# Editing a nanobody against a bacterial TfoX domain

The target was a bacterial TfoX N-terminal domain-containing protein, possibly just one domain of it, and the binder was a 115-residue nanobody.

Target sequence: MARDAGLEAMVNDALRGQPGLITKAMFGGWVWMQHGNLLCGAKTDSLLVRLGKDNVAWALELPGVTAMMSGTRPMRGWVRASAEAYGGGATFDPLIAGALAFVATLPRK

Starting nanobody: QVQLQESGGGLVQAGGSLRLSCAVSGISASGVIGYWYRQAPGKQRELVAIITQNGLTAYADSAKGRFTISRDNTKNTVYLQMDNLKPEDTAVYYCNALRNGRNYWGQGTQVTVSS

This is the structural model for those sequences.
């Protein structure tokens, strides 16, 4: 388990007041789901963000943001932000907003 | 001290329009991610619209094509233009802002759409 308590606290603060949140262990770390859909995750030095396949390009231009990988294969619609990236509000804030916007388009489960 | 203050709610007939305003103080609106949420009686609060720092927008399916989120940095204000309103849009609308990982909420403004 590669939990990151500091990053988890940042994400919890950013999601305060959001409806339908649950959390659980996943991806070797901790994940947030909204209305049954994966929203984002946190593990050591890694913020994992679900933006949707049509909305990753802007994020991938940001320093410290890369495609989220499952082995050697990219997970479509997901990005990984390093501590260098998520430590700054100019990157962290829009990543969280992008995840919320994408999950809002999905059917509730 | 950061404050968000909604205004522009009220009673409107179906098919009508309202423009909600969220005045932001204590921080610059140009540096915030702006959100509008709504909560109908007996229901969970739901996201309506998002505007990012760079001006990108996203909408819930229920709002697409009828609502427009915008920001005026000179007035430090986030707006929600609501057109072609329907009775199911009746709710308390909340403005919410994210800045530097901190989350700020307004008090809400009531929107009531009569048939």
């Amino acid at each position: 388990m590669a939990r990151d308590a500091g990053l988890e606290a940042m994400v919890n603060d950013a999601l305060r007041g959001q409806p339908g949140l649950i959390t659980k262990a996943m991806f070797g770390g901790w994940v947030w789901m909204q209305h049954g859909n994966l929203l984002c995750g946190a593990k050591t030095d890694s913020l994992l963000v679900r933006l949707g396949k049509d909305n990753v390009a802007w994020a991938l231009e940001l320093p410290g943001v890369t495609a989220m990988m499952s082995g050697t294969r990219p997970m479509r619609g997901w990005v990984r932000a390093s501590a260098e990236a998520y430590g700054g509000g100019a990157t962290f804030d829009p990543l969280i907003a992008g995840a919320l916007a994408f999950v809002a388009t999905l059917p509730r489960k | 001290q950061v404050q968000l203050q909604e205004s522009g709610g009220g009673l409107v007939q179906a098919g009508g329009s309202l423009r909600l305003s969220c005045a932001v103080s204590g921080i610059s609106a140009s540096g915030v991610i702006g959100y509008w949420y709504r909560q109908a009686p007996g229901k969970q609060r739901e996201l309506v619209a998002i505007i990012t720092q760079n001006g990108l927008t996203a909408y819930a399916d229920s709002a697409k094509g009828r609502f427009t989120i915008s920001r005026d940095n000179t007035k430090n204000t986030v707006y929600l233009q609501m057109d072609n309103l329907k009775p199911e849009d009746t709710a308390v609308y909340y403005c919410n802002a994210l800045r530097n990982g901190r989350n700020y909420w307004g008090q809400g403004t009531q929107v009531t759409v009569s048939s």

The site combined a helical surface, including target residues D93, I96, A97, L100 and A101, with a neighboring stretch from A14 into the R16–Q18 loop. Both chains are numbered sequentially, without an antibody numbering scheme.

All structures and binding effects here were computed, and only experiments could confirm them. Each mutant was compared with the parent, the best design up to that point. Edits always refer to nanobody residues.

## Y35A + N100H

Y35A + N100H was predicted to bind more weakly than the parent. In CDR1, Y35 had rested against the target's A97 and L100, while N100 in CDR3 had hydrogen-bonded through its backbone to the target's D93. The mutant could not be placed reliably, and either the lost ring or the bulkier histidine might have been responsible.

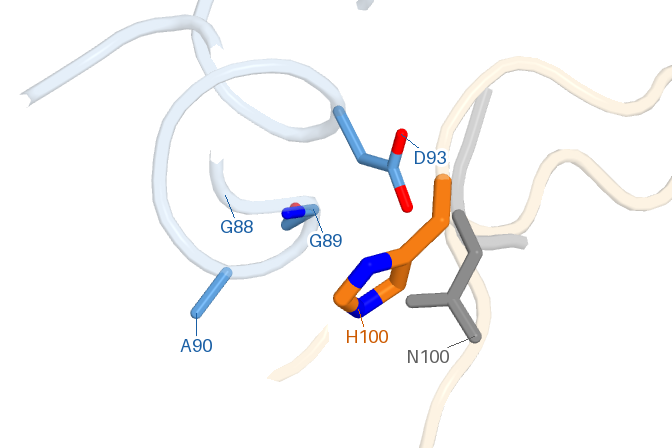
N100H overlaid on the parent's pose near target G88, G89, A90 and D93, with the old side chain gray, the new one orange and target residues blue. Dashes in these pictures mark polar contacts in a single prediction; the text goes by what most predictions agree on, which may be fewer bonds.

## Y35F

Y35F came out behind in the prediction, with no dependable binding pose. Phenylalanine lacks only tyrosine's hydroxyl and should have been able to cover the target's A97 and L100. That hydroxyl had no evident partner on the target, so the contacts left the loss unexplained.

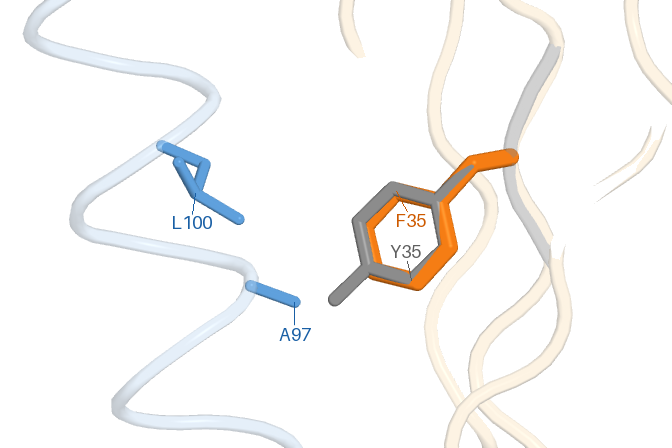
Y35F overlaid on the parent's pose beside target A97 and L100.

## Q53F + L98S

Q53F + L98S was computed to be unfavorable. Q53 in CDR2 had only grazed the target's G89, D93 and P94, whereas L98 in CDR3 had nestled against its A14, D93 and I96. No clear pose emerged. A small, polar serine would fill that space poorly, although the new phenylalanine could also have interfered.

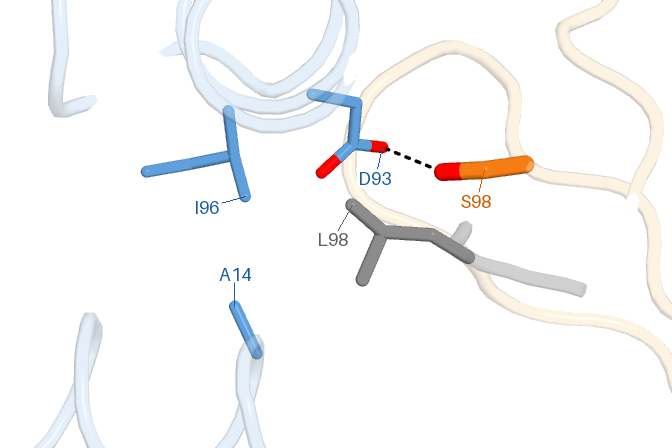
L98S with target A14, D93 and I96.

## Y35K

Y35K came out about level in the prediction, and the parent was retained. Lysine gave up the tyrosine's packing against target A97 and L100 and merely brushed Q18 and L100. An aromatic ring was apparently not essential here, though the contacts did not show why lysine was tolerated when phenylalanine was not.

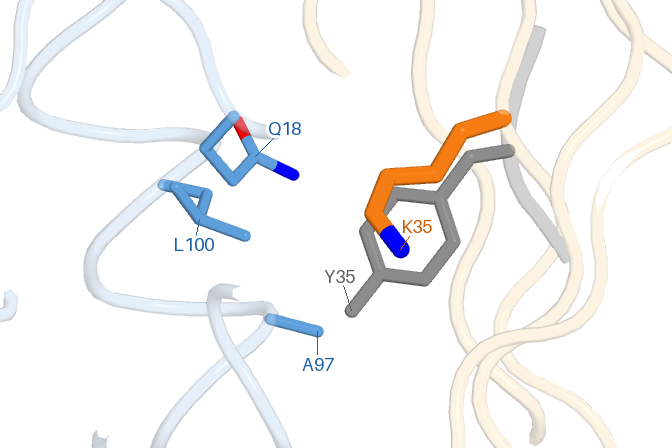
Y35K with target Q18, A97 and L100.

## R99V + G101R

R99V + G101R was predicted to bind more tightly and became the parent. In CDR3, position 99 made only glancing contact with target D93 before and after. At 101, arginine kept the glycine's backbone hydrogen bond to D93, added packing against target M10, G89 and F92, and hydrogen-bonded to the backbone of G87.

Arginine suits such a spot, since its long stem can lie against nonpolar groups while its tip donates hydrogen bonds. That made G101R the likelier contributor, although this mutant did not separate the edits.

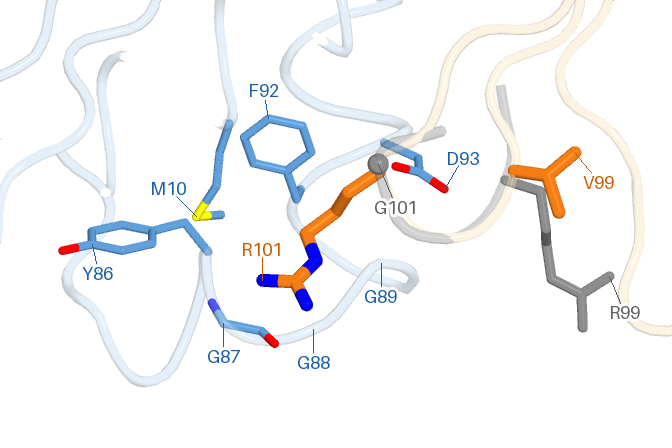
G101R and R99V with target M10, Y86, G87, G88, G89, F92 and D93.

## N103L

N103L came out far behind in the prediction. N103 in CDR3 had sat against the target's A14 and hydrogen-bonded to its backbone, with another bond running from the nanobody's backbone to target R16. The leucine mutant had no trustworthy pose. A branched, nonpolar side chain may have crowded this stretch of target backbone while offering it no hydrogen bond.

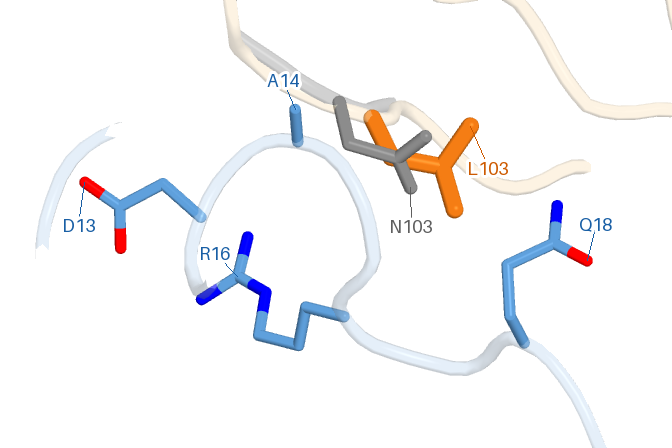
N103L with target D13, A14, R16 and Q18.

## L98V + N100H

L98V + N100H was computed to be strongly unfavorable, and its placement was uncertain. Valine is still nonpolar, but it may have been too short to reach target A14, D93 and I96 as leucine did. Histidine might also have disturbed the backbone bond from position 100 to target D93, so neither edit could be singled out.

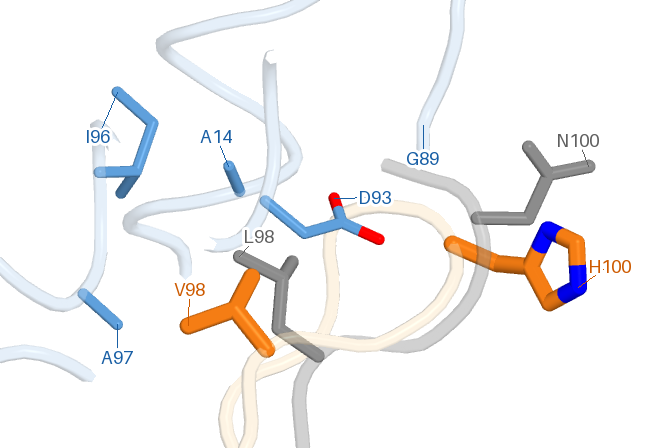
L98V and N100H with target A14, G89, D93, I96 and A97.

## A58F

A58F was predicted to bind more tightly and was carried forward. This CDR2 position lay against the target's A101 both before and after, and the larger ring probably covered more of the helix, where a small alanine leaves room to approach. Elsewhere, the nanobody's R101 gained packing against target G87 and G88, and its N103 gained a hydrogen bond to the backbone of target D13.

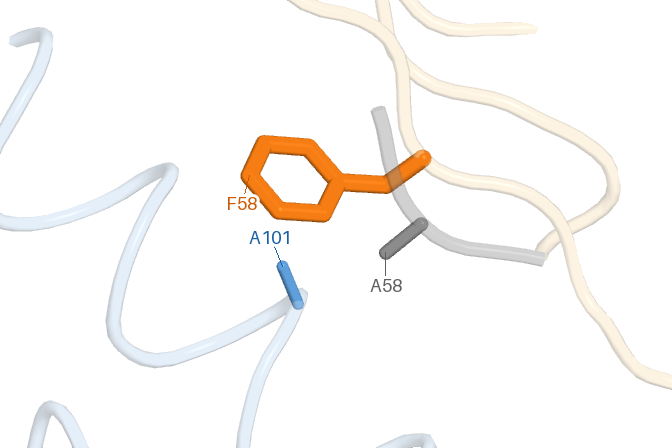
A58F beside target A101.

## V99T + N103Q

V99T + N103Q was predicted to bind much more weakly, with no convincing pose. V99 had hardly met target D93, but N103 had been hydrogen-bonded to the backbone of target D13, A14 and R16. Glutamine carries the same amide one carbon farther out, plausibly too far for this snug arrangement. An effect of the threonine could not be excluded.

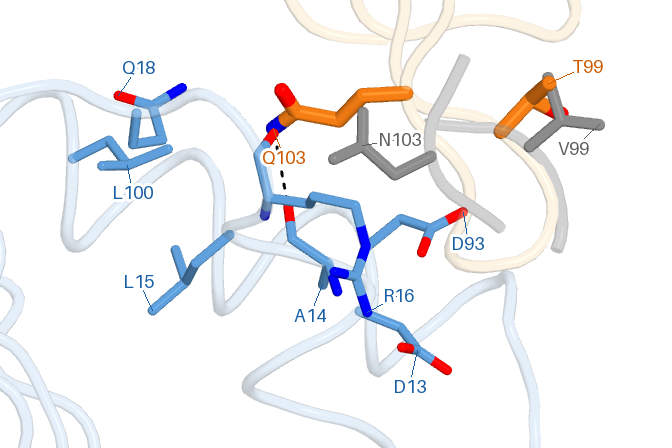
N103Q and V99T with target D13, A14, L15, R16, Q18, D93 and L100.

## N100I + N103Y

N100I + N103Y fell far behind in the prediction and could not be positioned with confidence. The replaced asparagines had tied CDR3 to both sides of the site, N100 to target D93 and N103 to target D13, A14 and R16. Branched isoleucine could have strained the loop, and tyrosine could have crowded the target's backbone.

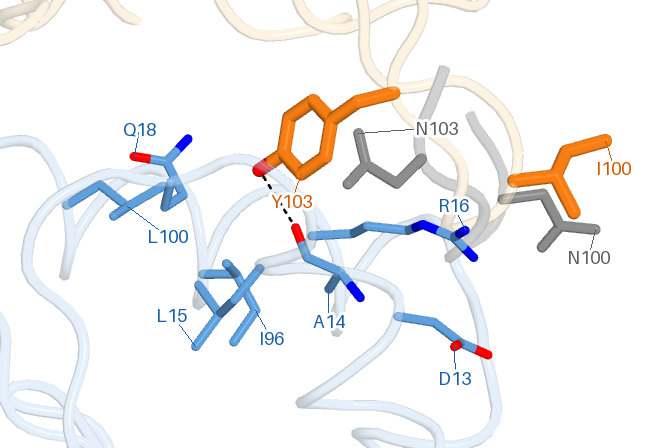
N103Y and N100I with target D13, A14, L15, R16, Q18, I96 and L100.

## Y35E + R101Y

Y35E + R101Y was computed to be strongly unfavorable. Glutamate at 35 only skimmed target Q18, A97 and L100. Tyrosine at 101 looked well connected, lying against target M10, G88, G89 and F92, keeping the bond to D93, and hydrogen-bonding to the backbone of A14 and Y86 through G89.

The nanobody's L47 and I50 also gained packing, while its N103 lost the bond to target D13. A negative charge beside a nonpolar patch, or the loss of arginine's positive charge, may have been costly. Plentiful contacts did not guarantee a better prediction.

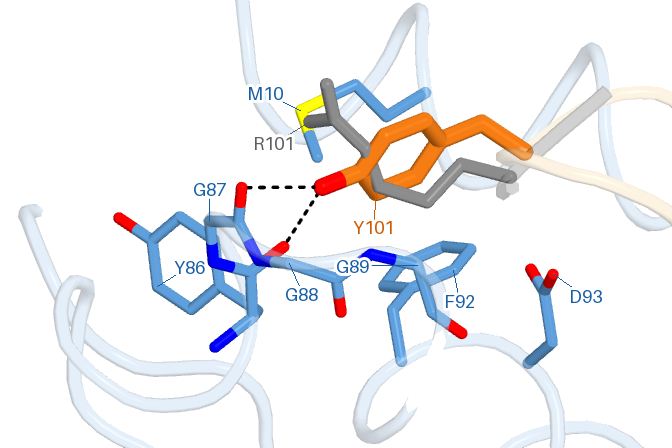
R101Y with target M10, Y86, G87, G88, G89, F92 and D93.

## N103G

N103G was computed to be roughly neutral and did not displace the parent. Asparagine's bonds to target D13, A14 and R16 gave way to a backbone-to-backbone bond with D13. The nanobody's R101 lost packing against target G87 through G89 but gained bonds to the backbone of A14 and Y86, and framework Q44 bonded to target R108.

Since glycine was tolerated and leucine was not, a close approach to the target's backbone seemed to matter more than the amide itself.

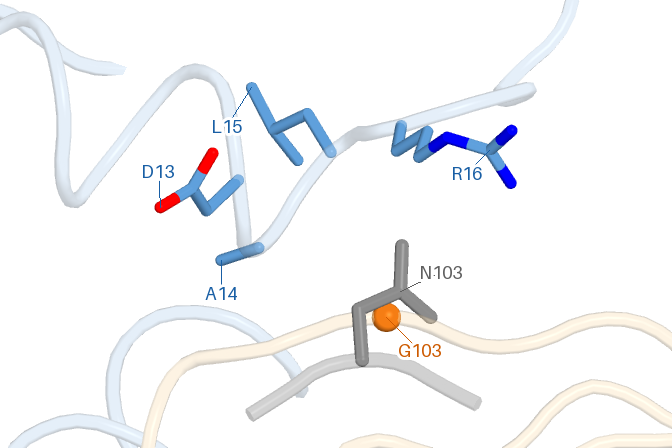
N103G with target D13, A14, L15 and R16.

## L98N

L98N was predicted to bind far more weakly, and no reliable pose was found. Asparagine is close to leucine in size, but it put a polar amide where leucine had met target A14, D93 and I96. This lone edit pointed to a need for nonpolar packing, consistent with the earlier serine and valine mutants.

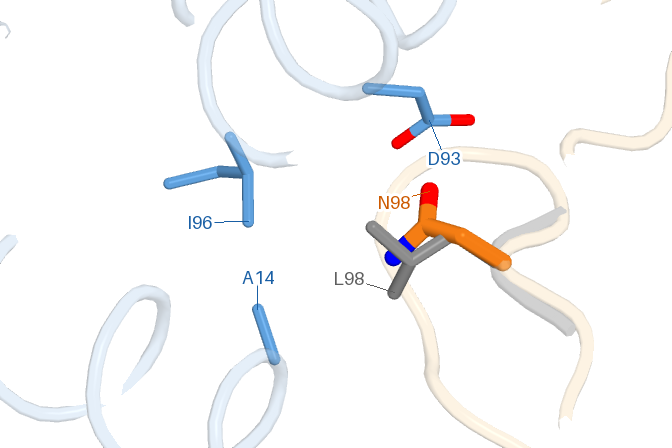
L98N overlaid on the parent's pose near target A14, D93 and I96.

## L56G

L56G came out ahead in the prediction and became the parent. Neither residue at this CDR2 position made lasting contact with the target. The nanobody's R101 even lost packing against target G89, and its N103 lost a bond to target A14. The contacts did not explain the gain, though glycine may have let CDR2 adopt a more comfortable shape.

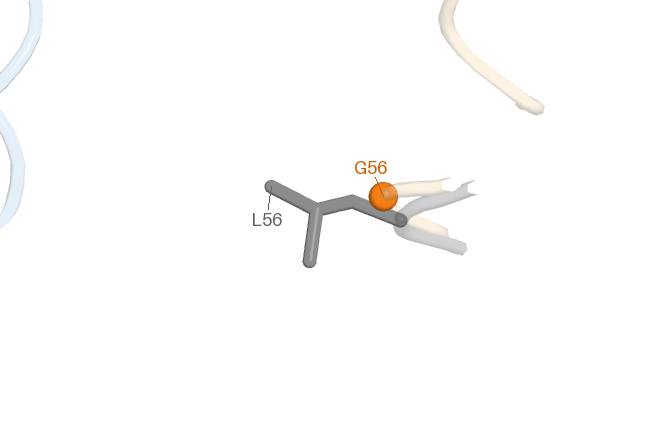
L56G, with no target residue close enough to be drawn.

## N96H + N103G

N96H + N103G was computed to be favorable, and both edits were kept. At the base of CDR3, N96 had only brushed target Q18, whereas histidine hydrogen-bonded to it. Glycine at 103 gave up asparagine's side-chain contacts, kept the backbone bond to target R16 and paired with the backbone of D13.

The nanobody's W105 gained packing against target Q18, and its R101 traded packing on target G87 for a backbone bond with A14. Its R102 came near the target's R16, a potentially repulsive pairing. N103G had been neutral in an earlier parent, which suggested a role for histidine, but N96H was never tried alone.

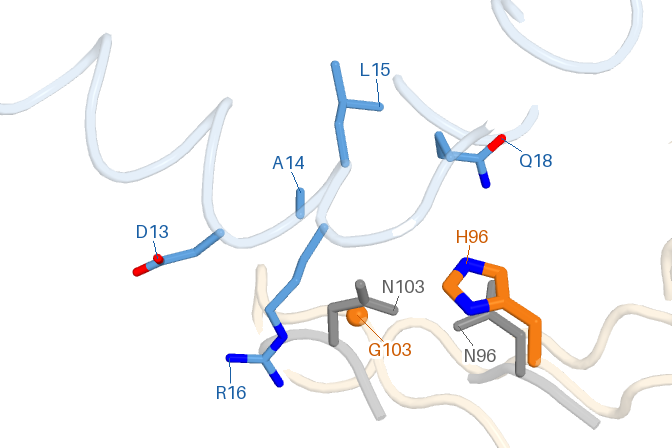
N103G and N96H with target D13, A14, L15, R16 and Q18.

## R101A

R101A came out far behind in the prediction, without a credible pose. Arginine had lain against target G88 and F92 and hydrogen-bonded to the backbone of Y86 and G87, all beyond alanine's reach. Alanine could in principle have kept the backbone bonds to target A14 and D93, so the arginine side chain itself appeared important.

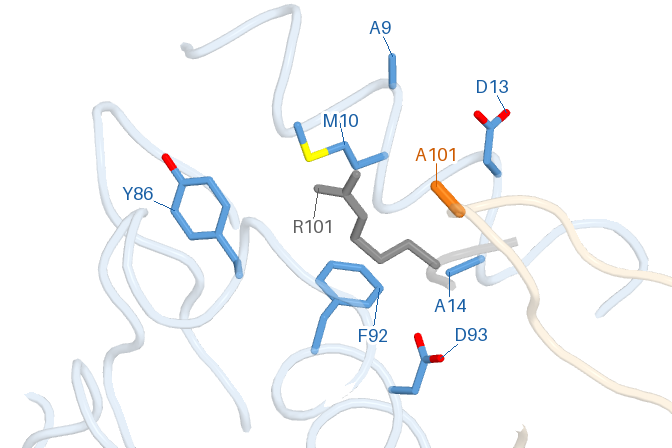
R101A overlaid on the parent's pose near target A9, M10, D13, A14, Y86, F92 and D93.

## The final design

The best design carried L56G + A58F + N96H + R99V + G101R + N103G. It was predicted to bind far more tightly than the starting nanobody, with a confidently modelled interface.

Final nanobody: QVQLQESGGGLVQAGGSLRLSCAVSGISASGVIGYWYRQAPGKQRELVAIITQNGGTFYADSAKGRFTISRDNTKNTVYLQMDNLKPEDTAVYYCHALVNRRGYWGQGTQVTVSS

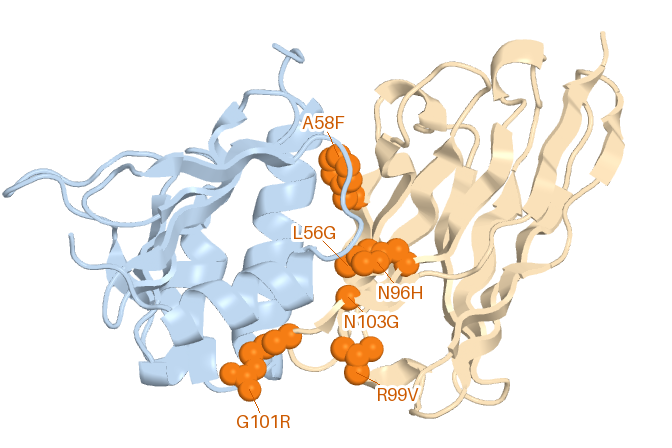
The final complex, with the target pale blue, the nanobody pale orange and side chains that differ from the start as orange spheres.

## What this target wants

The predictions favored nonpolar cover for the target's helical surface. Nanobody L98 lay against target A14, D93 and I96, and F58 reached target A101, A104 and T105. The nanobody's I33, Y35 and I50 completed that surface, with lysine a roughly neutral alternative at 35.

Around it, they favored hydrogen bonding. Arginine at nanobody position 101 reached the target's Y86 and G87 backbone, while the main chain at 100 and 101 held target D93. Nanobody Y37 and H96 bonded to target Q18, and position 103 suited glycine or asparagine, which could sit close to target D13 through R16. Glycine was also preferred at nanobody position 56, away from the interface.

The computed results argued against polar residues at nanobody position 98, bulkier ones at 103, alanine at 101 and phenylalanine at 35. Replacing N100 also looked risky, although it was only tried alongside other edits.